# Fitting a minibinder to a poplar DUF4371 domain-containing protein

A largely helical protein surface that mixes greasy side chains with charged and polar ones poses a chemical problem. A binder must cover nonpolar surface while compensating any polar group it strips of water. Here the target is a DUF4371 domain-containing protein from Populus, possibly just one domain of it, and the binder is a 70-residue, three-helix minibinder.

Target sequence: MEDQMFQILRLSYDCLDDSGQQCFVYCALFDERHKIVKGVLIESFIKEGIIKEMSRQATLDNGHSILDRLENVCLLERIDGGSVVKMHDLLRDMVIQILDEYSLVTSIFINTIMHNFLNRLS

Starting binder: MTLRELKELFMEVAKQHGAAHLMVINPIAFREFREDNPDVDLDDEVTAEVFEDILNRVEELDEEMRRRLR

Computed backbone of the complex, before any changes:
Amino acid sequence: MEDQMFQILRLSYDCLDDSGQQCFVYCALFDERHKIVKGVLIESFIKEGIIKEMSRQATLDNGHSILDRLENVCLLERIDGGSVVKMHDLLRDMVIQILDEYSLVTSIFINTIMHNFLNRLS
Amino acid sequence: MTLRELKELFMEVAKQHGAAHLMVINPIAFREFREDNPDVDLDDEVTAEVFEDILNRVEELDEEMRRRLR
Repeated sequence: MEDQMFQILRLSYDCLDDSGQQCFVYCALFDERHKIVKGVLIESFIKEGIIKEMSRQATLDNGHSILDRLENVCLLERIDGGSVVKMHDLLRDMVIQILDEYSLVTSIFINTIMHNFLNRLS
Repeated sequence: MTLRELKELFMEVAKQHGAAHLMVINPIAFREFREDNPDVDLDDEVTAEVFEDILNRVEELDEEMRRRLR
């Protein structure tokens, strides 16, 4: 029962485009107990280059669209009438699983980067 | 290579491995490095010391993300 829900949520994460996955992972970097005002989160996305800057209105619309998609697939929870979001408590185990899968990828990344950098020093 | 080219390399390799968390962490590590080293220009040659500093920042951010989720 919970396994079926986790499989559905994992599929939702896997089906996100790059910006959606990056925004979700960025939310995981914040303290999981913190409620985050959507405006603050969107400004963080802009600051870190997760969403492209366009006109002010188009940029804000894009940020809200990404958050709406995450909320609609239940990866984020709407709080306080929809102005605040947090990661659902049920997602803790799924995020831990995703990070465990990435631990080998991080090691491979570091080795690849070191190899490329050292080769360019010569 | 320049600091600009190094960031591009970090982002490209992360994308090749499908590592969404590194696509988030890498920009943060470079931003924090530049904030701590405002005299460093994007077109400056990266030394081994700078490279190691940035890799350490990436590793520290990865560990912190894992701690926050435990």

Every structure and outcome below is a computed prediction, not a laboratory measurement. Each candidate carries one binder substitution and is compared with the baseline, the best design so far.

## Val13 to Glu

Val13, in the binder's first helix, packs against the target's Phe109, Thr112 and Ile113. Predicted binding after the substitution is on par with the baseline, so valine stays. Glutamate keeps those contacts and hydrogen-bonds to target Asn116, perhaps offsetting the cost of placing a charge beside nonpolar groups.

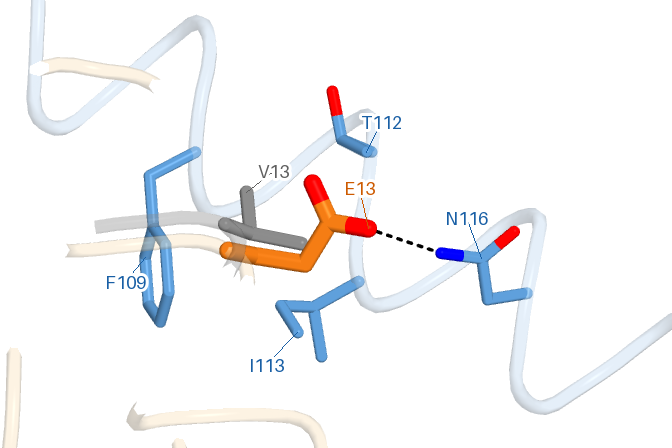
Val13 to Glu beside target Phe109, Thr112, Ile113 and Asn116, with the old side chain gray, the new one orange and target residues blue. The close-ups each come from a single predicted structure, whose polar contacts are dashed; only those that persist from model to model count as bonds in the text.

## Arg68 to Tyr

Arg68, late in the third helix, lies against target Leu29 and hydrogen-bonds to its backbone. Compared with the baseline, the tyrosine candidate shows a predicted loss of affinity and is dropped. It cannot be placed reliably, so blaming the loss of arginine's long, flexible donor is tentative.

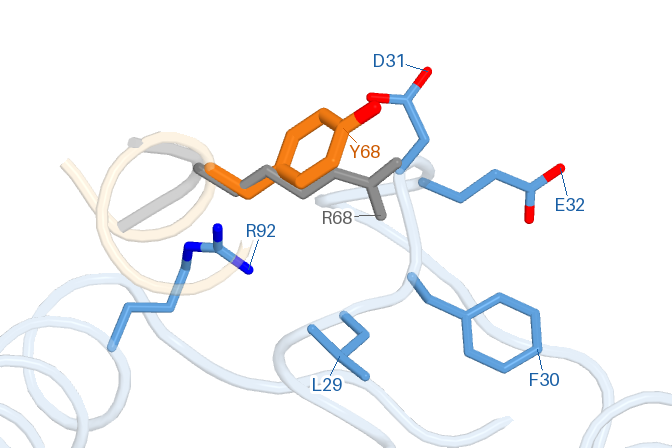
Arg68 to Tyr near target Leu29, Phe30, Asp31, Glu32 and Arg92.

## Thr47 to Leu

Thr47, just before the third helix, only grazes target Phe117. The predicted change in binding is a large decrease, so threonine stays. The model finds no dependable pose. Threonine often caps the start of a helix, which leucine cannot do, so the damage may lie within the binder.

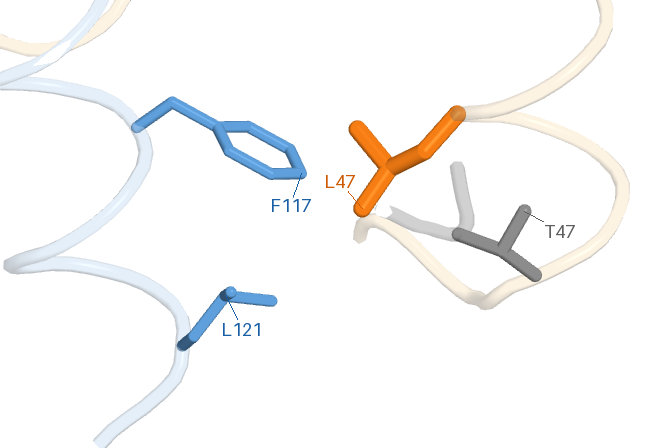
Thr47 to Leu, laid onto the earlier design's pose, near target Phe117 and Leu121.

## His17 to Leu

His17, in the first helix, brushes the target's Val105, Ile108 and Thr112. Leucine here shifts predicted binding favorably, and this candidate becomes the baseline. Leu17 packs against target Val105, Ile108 and Phe109, while binder Gly18 gains a backbone hydrogen bond to target Tyr102. A nonpolar side chain probably suits this greasy patch better than a polar ring.

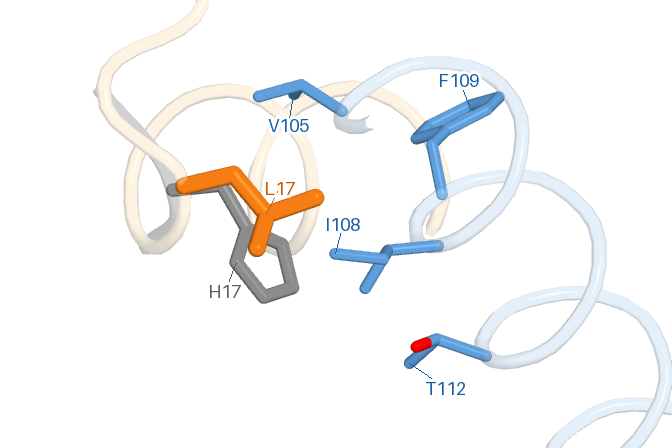
His17 to Leu beside target Val105, Ile108, Phe109 and Thr112.

## Val46 to Asn

Val46 sits in a loop and rests on target Phe117. Computationally, the asparagine candidate binds comparably to the baseline, which stands. Asn46 makes no lasting target contact, and binder Gly18 loses its new hydrogen bond, suggesting that neither interaction is essential.

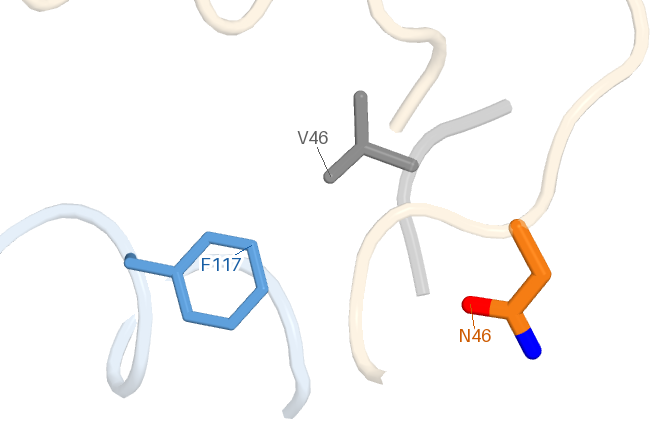
Val46 to Asn near target Phe117.

## Pro27 to His

Pro27, in the second helix, has only slight contact with target Glu48. The histidine candidate is predicted to bind far more strongly and becomes the baseline.

His27 hydrogen-bonds to target Gln22 and packs against target Glu48, Gly49 and Ile50. Elsewhere, binder Arg66 gains a hydrogen bond to the target's Tyr102 backbone, while binder His21 loses one to target Thr106. The longer, polar side chain probably reaches partners that proline cannot, and removing proline may also steady the helix.

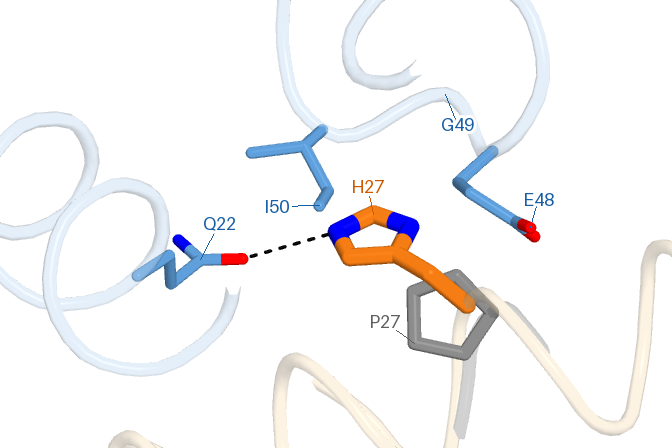
Pro27 to His beside target Gln22, Glu48, Gly49 and Ile50.

## Asp62 to Tyr

Asp62, in the third helix, touches target Thr106 and hydrogen-bonds to it. Modelled binding after the substitution is worse than the baseline's, so aspartate stays. Tyrosine still touches Thr106 but bonds to the target's Leu99 backbone instead, and binder Arg66 loses its bond to target Tyr102. A short acceptor seems to fit better here.

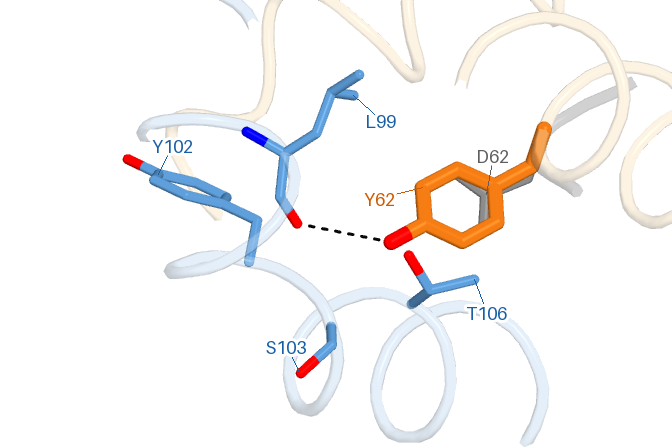
Asp62 to Tyr among target Leu99, Tyr102, Ser103 and Thr106.

## Phe51 to Leu

Phe51, early in the third helix, contacts the target's Ile113, Met114 and Phe117. Compared with the baseline, the leucine candidate shows a predicted gain in affinity and is carried forward. Leu51 keeps only Met114 and Phe117, but binder Leu22 now reaches target Val105, and binder Leu69 reaches target Ala28. A smaller, still nonpolar side chain may let the whole binder settle more snugly.

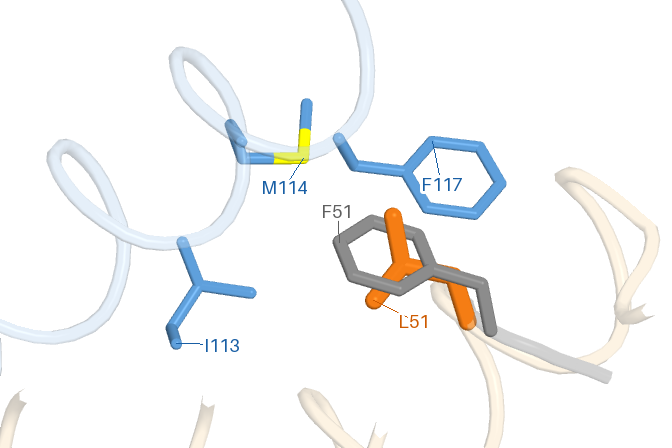
Phe51 to Leu beside target Ile113, Met114 and Phe117.

## Asp62 to Arg

This substitution replaces the aspartate bonded to target Thr106 with a long cation. The predicted change in binding is a steep decrease, and the baseline stands. Arg62 touches Thr106 without hydrogen-bonding to it. Neighboring binder Arg66 gains a salt bridge to target Asp100 but loses its bonds to the target's Leu99 and Tyr102 backbones. As with tyrosine, extra bulk and the missing Thr106 bond are likely costs, perhaps worsened by repulsion between the arginines.

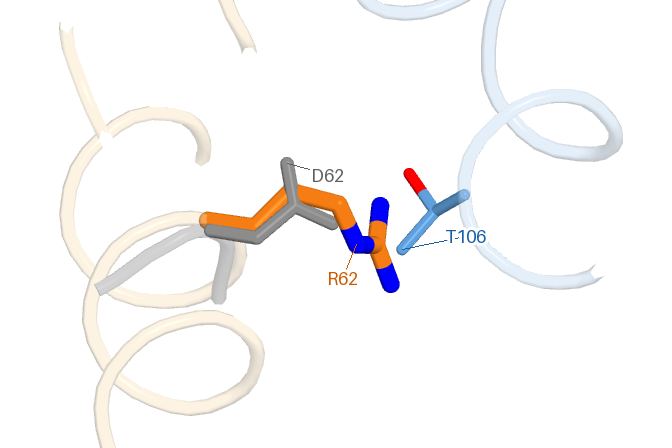
Asp62 to Arg beside target Thr106.

## Ala48 to Met

Ala48, at the start of the third helix, scarcely meets target Phe117. Methionine leaves predicted binding where it was and is not kept. It packs against target Met114 and Phe117, but binder Leu55 loses contact with Met114, so one contact may simply replace another.

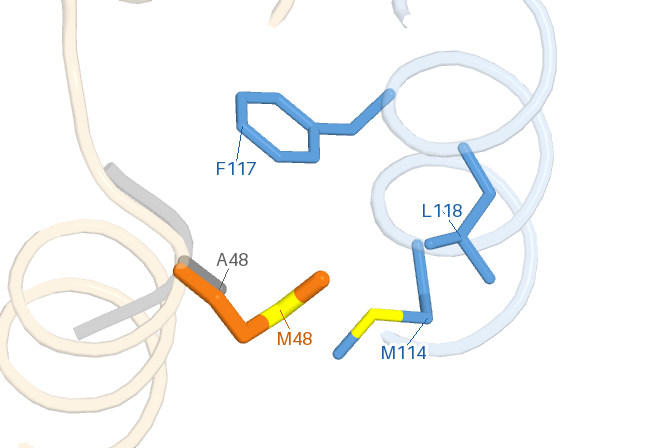
Ala48 to Met near target Met114, Phe117 and Leu118.

## Asn26 to Ser

Asn26, in the second helix, lightly touches target Phe109. In the computation, the serine candidate binds about as well as the baseline, which stands. Serine's contact is equally faint, so this position probably contributes little directly.

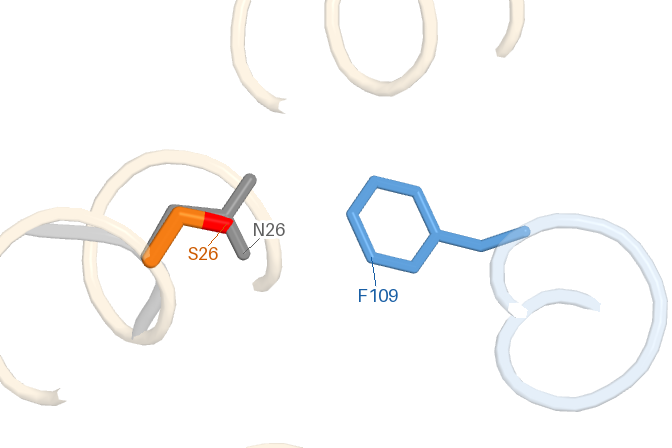
Asn26 to Ser near target Phe109.

## Met23 to Gln

Met23, in the second helix, lies against the target's Asp18 and Gln22. The glutamine candidate is predicted to bind as strongly as the baseline, and methionine stays. Gln23 gives up Asp18 but hydrogen-bonds to Gln22, apparently an even trade on this polar surface.

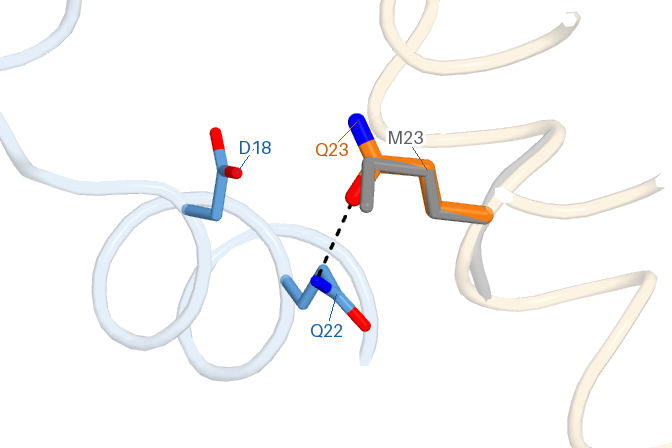
Met23 to Gln beside target Asp18 and Gln22.

## Val13 to Ile

Isoleucine adds one carbon to the valine facing target Phe109, Thr112 and Ile113. Predicted binding matches the baseline, which is retained. Ile13 touches the same residues. Taken with the glutamate candidate, this suggests a tolerant position where extra size earns little.

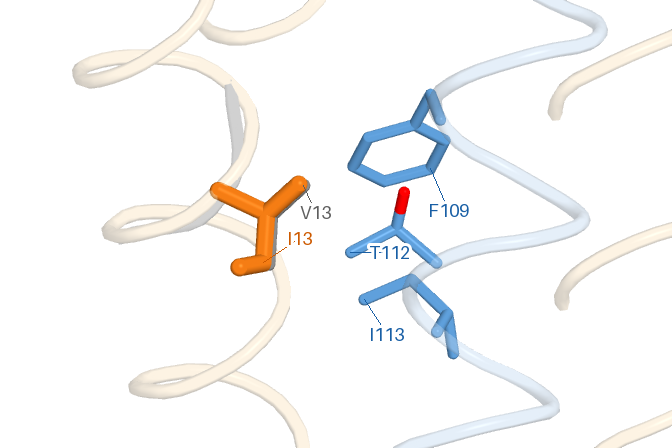
Val13 to Ile beside target Phe109, Thr112 and Ile113.

## Lys7 to Pro

Lys7, in the first helix, makes glancing contact with target Glu48. Against the baseline, the proline candidate shows lower predicted affinity and is dropped. Pro7 has no consistent target contact, and binder Val24 loses its packing with target Tyr26. Lacking a backbone amide hydrogen, proline may distort the helix.

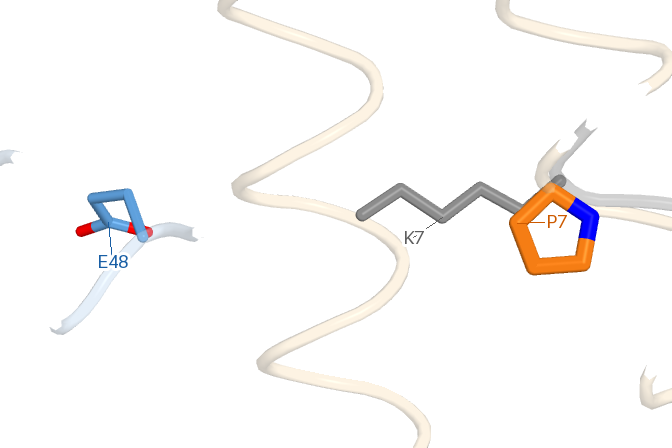
Lys7 to Pro near target Glu48.

## Leu55 to Gln

Leu55, in the third helix, nestles against the target's Ile110, Ile113 and Met114. The computed change in binding is a large decrease, so leucine stays. Glutamine hydrogen-bonds to the Ile110 backbone but packs against that residue alone. The new bond apparently cannot repay the lost nonpolar packing.

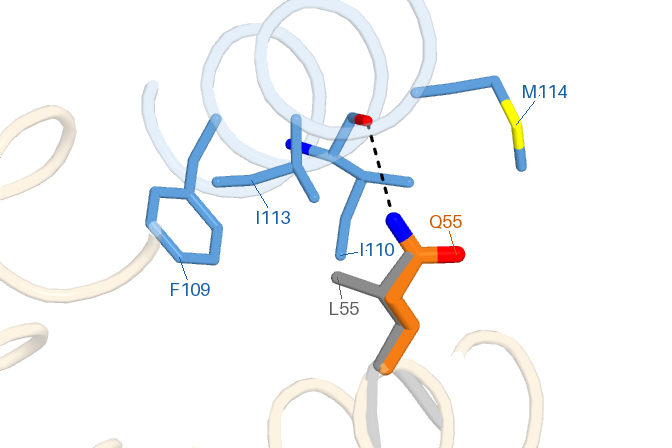
Leu55 to Gln among target Phe109, Ile110, Ile113 and Met114.

## Leu55 to Asp

Aspartate now replaces the leucine facing target Ile110, Ile113 and Met114. It shifts predicted binding very unfavorably and is not kept. Asp55 touches only Ile110, and stripping water from its charge is probably costly. Both polar replacements point to a need for hydrocarbon here.

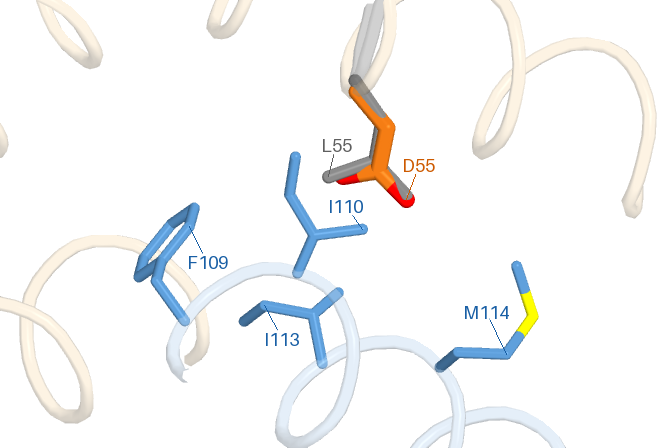
Leu55 to Asp among target Phe109, Ile110, Ile113 and Met114.

## Arg70 to Lys

Arg70, the binder's C-terminal residue, forms a salt bridge with target Asp100 in the baseline. Computationally, the lysine candidate binds comparably, and arginine stays. Lys70 loses the bridge and merely skims target Ile96, suggesting that this terminal ion pair is worth little.

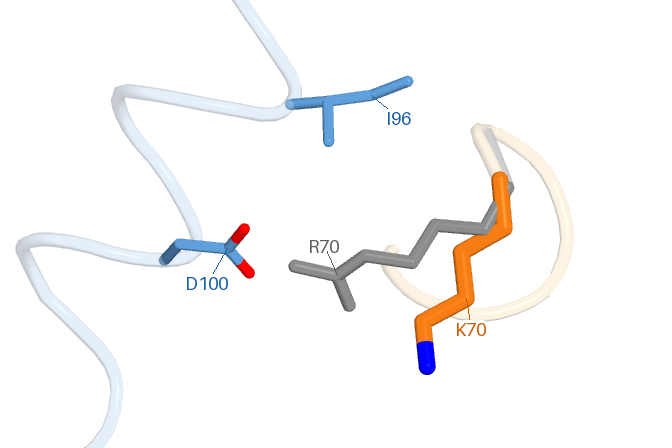
Arg70 to Lys near target Ile96 and Asp100.

## Leu51 to Gln

Leu51 packs against the target's Met114 and Phe117. The glutamine candidate is predicted to bind less strongly than the baseline, so leucine stays. Gln51 retains only Phe117. Since glutamine is close to leucine in size, leucine's advantage over phenylalanine probably depends on being nonpolar as well as smaller.

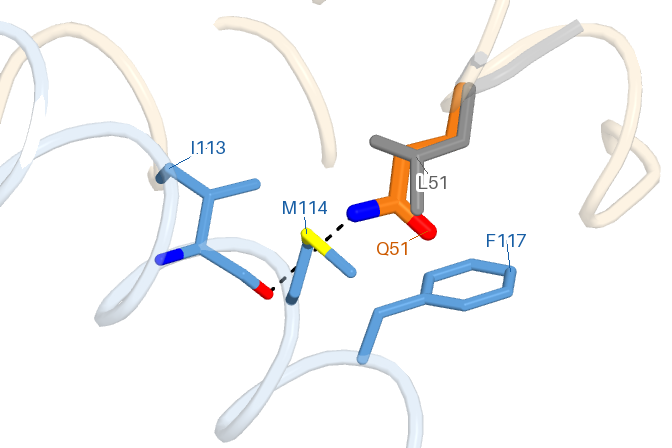
Leu51 to Gln beside target Ile113, Met114 and Phe117.

## What this target wants from a binder

The best design combines His17 to Leu, Pro27 to His and Phe51 to Leu. It is predicted to bind far better than the starting binder, with a confidently modelled interface.

Final binder: MTLRELKELFMEVAKQLGAAHLMVINHIAFREFREDNPDVDLDDEVTAEVLEDILNRVEELDEEMRRRLR

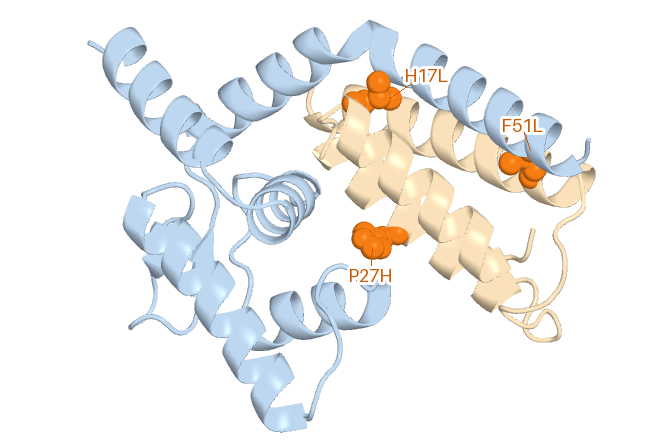
The final complex, with the target pale blue, the binder pale orange and side chains that differ from the start as orange spheres.

The predictions favor nonpolar cover along the target helix from Val105 to Phe117, with leucine at binder positions 17, 51 and 55. Binder Leu9, Phe10 and Leu22 also pack there, though they are untested. The favored polar contacts are specific: binder His27 reaching target Gln22 and the Glu48 to Ile50 stretch, and a short acceptor, binder Asp62, meeting target Thr106.

Binder positions 13, 23, 26, 46, 48 and 70 tolerate the substitutions tried, and an added hydrogen bond or contact does not by itself improve predicted binding. The models disfavor polar side chains at binder positions 51 and 55, bulky ones at 62, and proline within the first helix. They also favor keeping binder Thr47 and Arg68, although the structural reasons remain uncertain.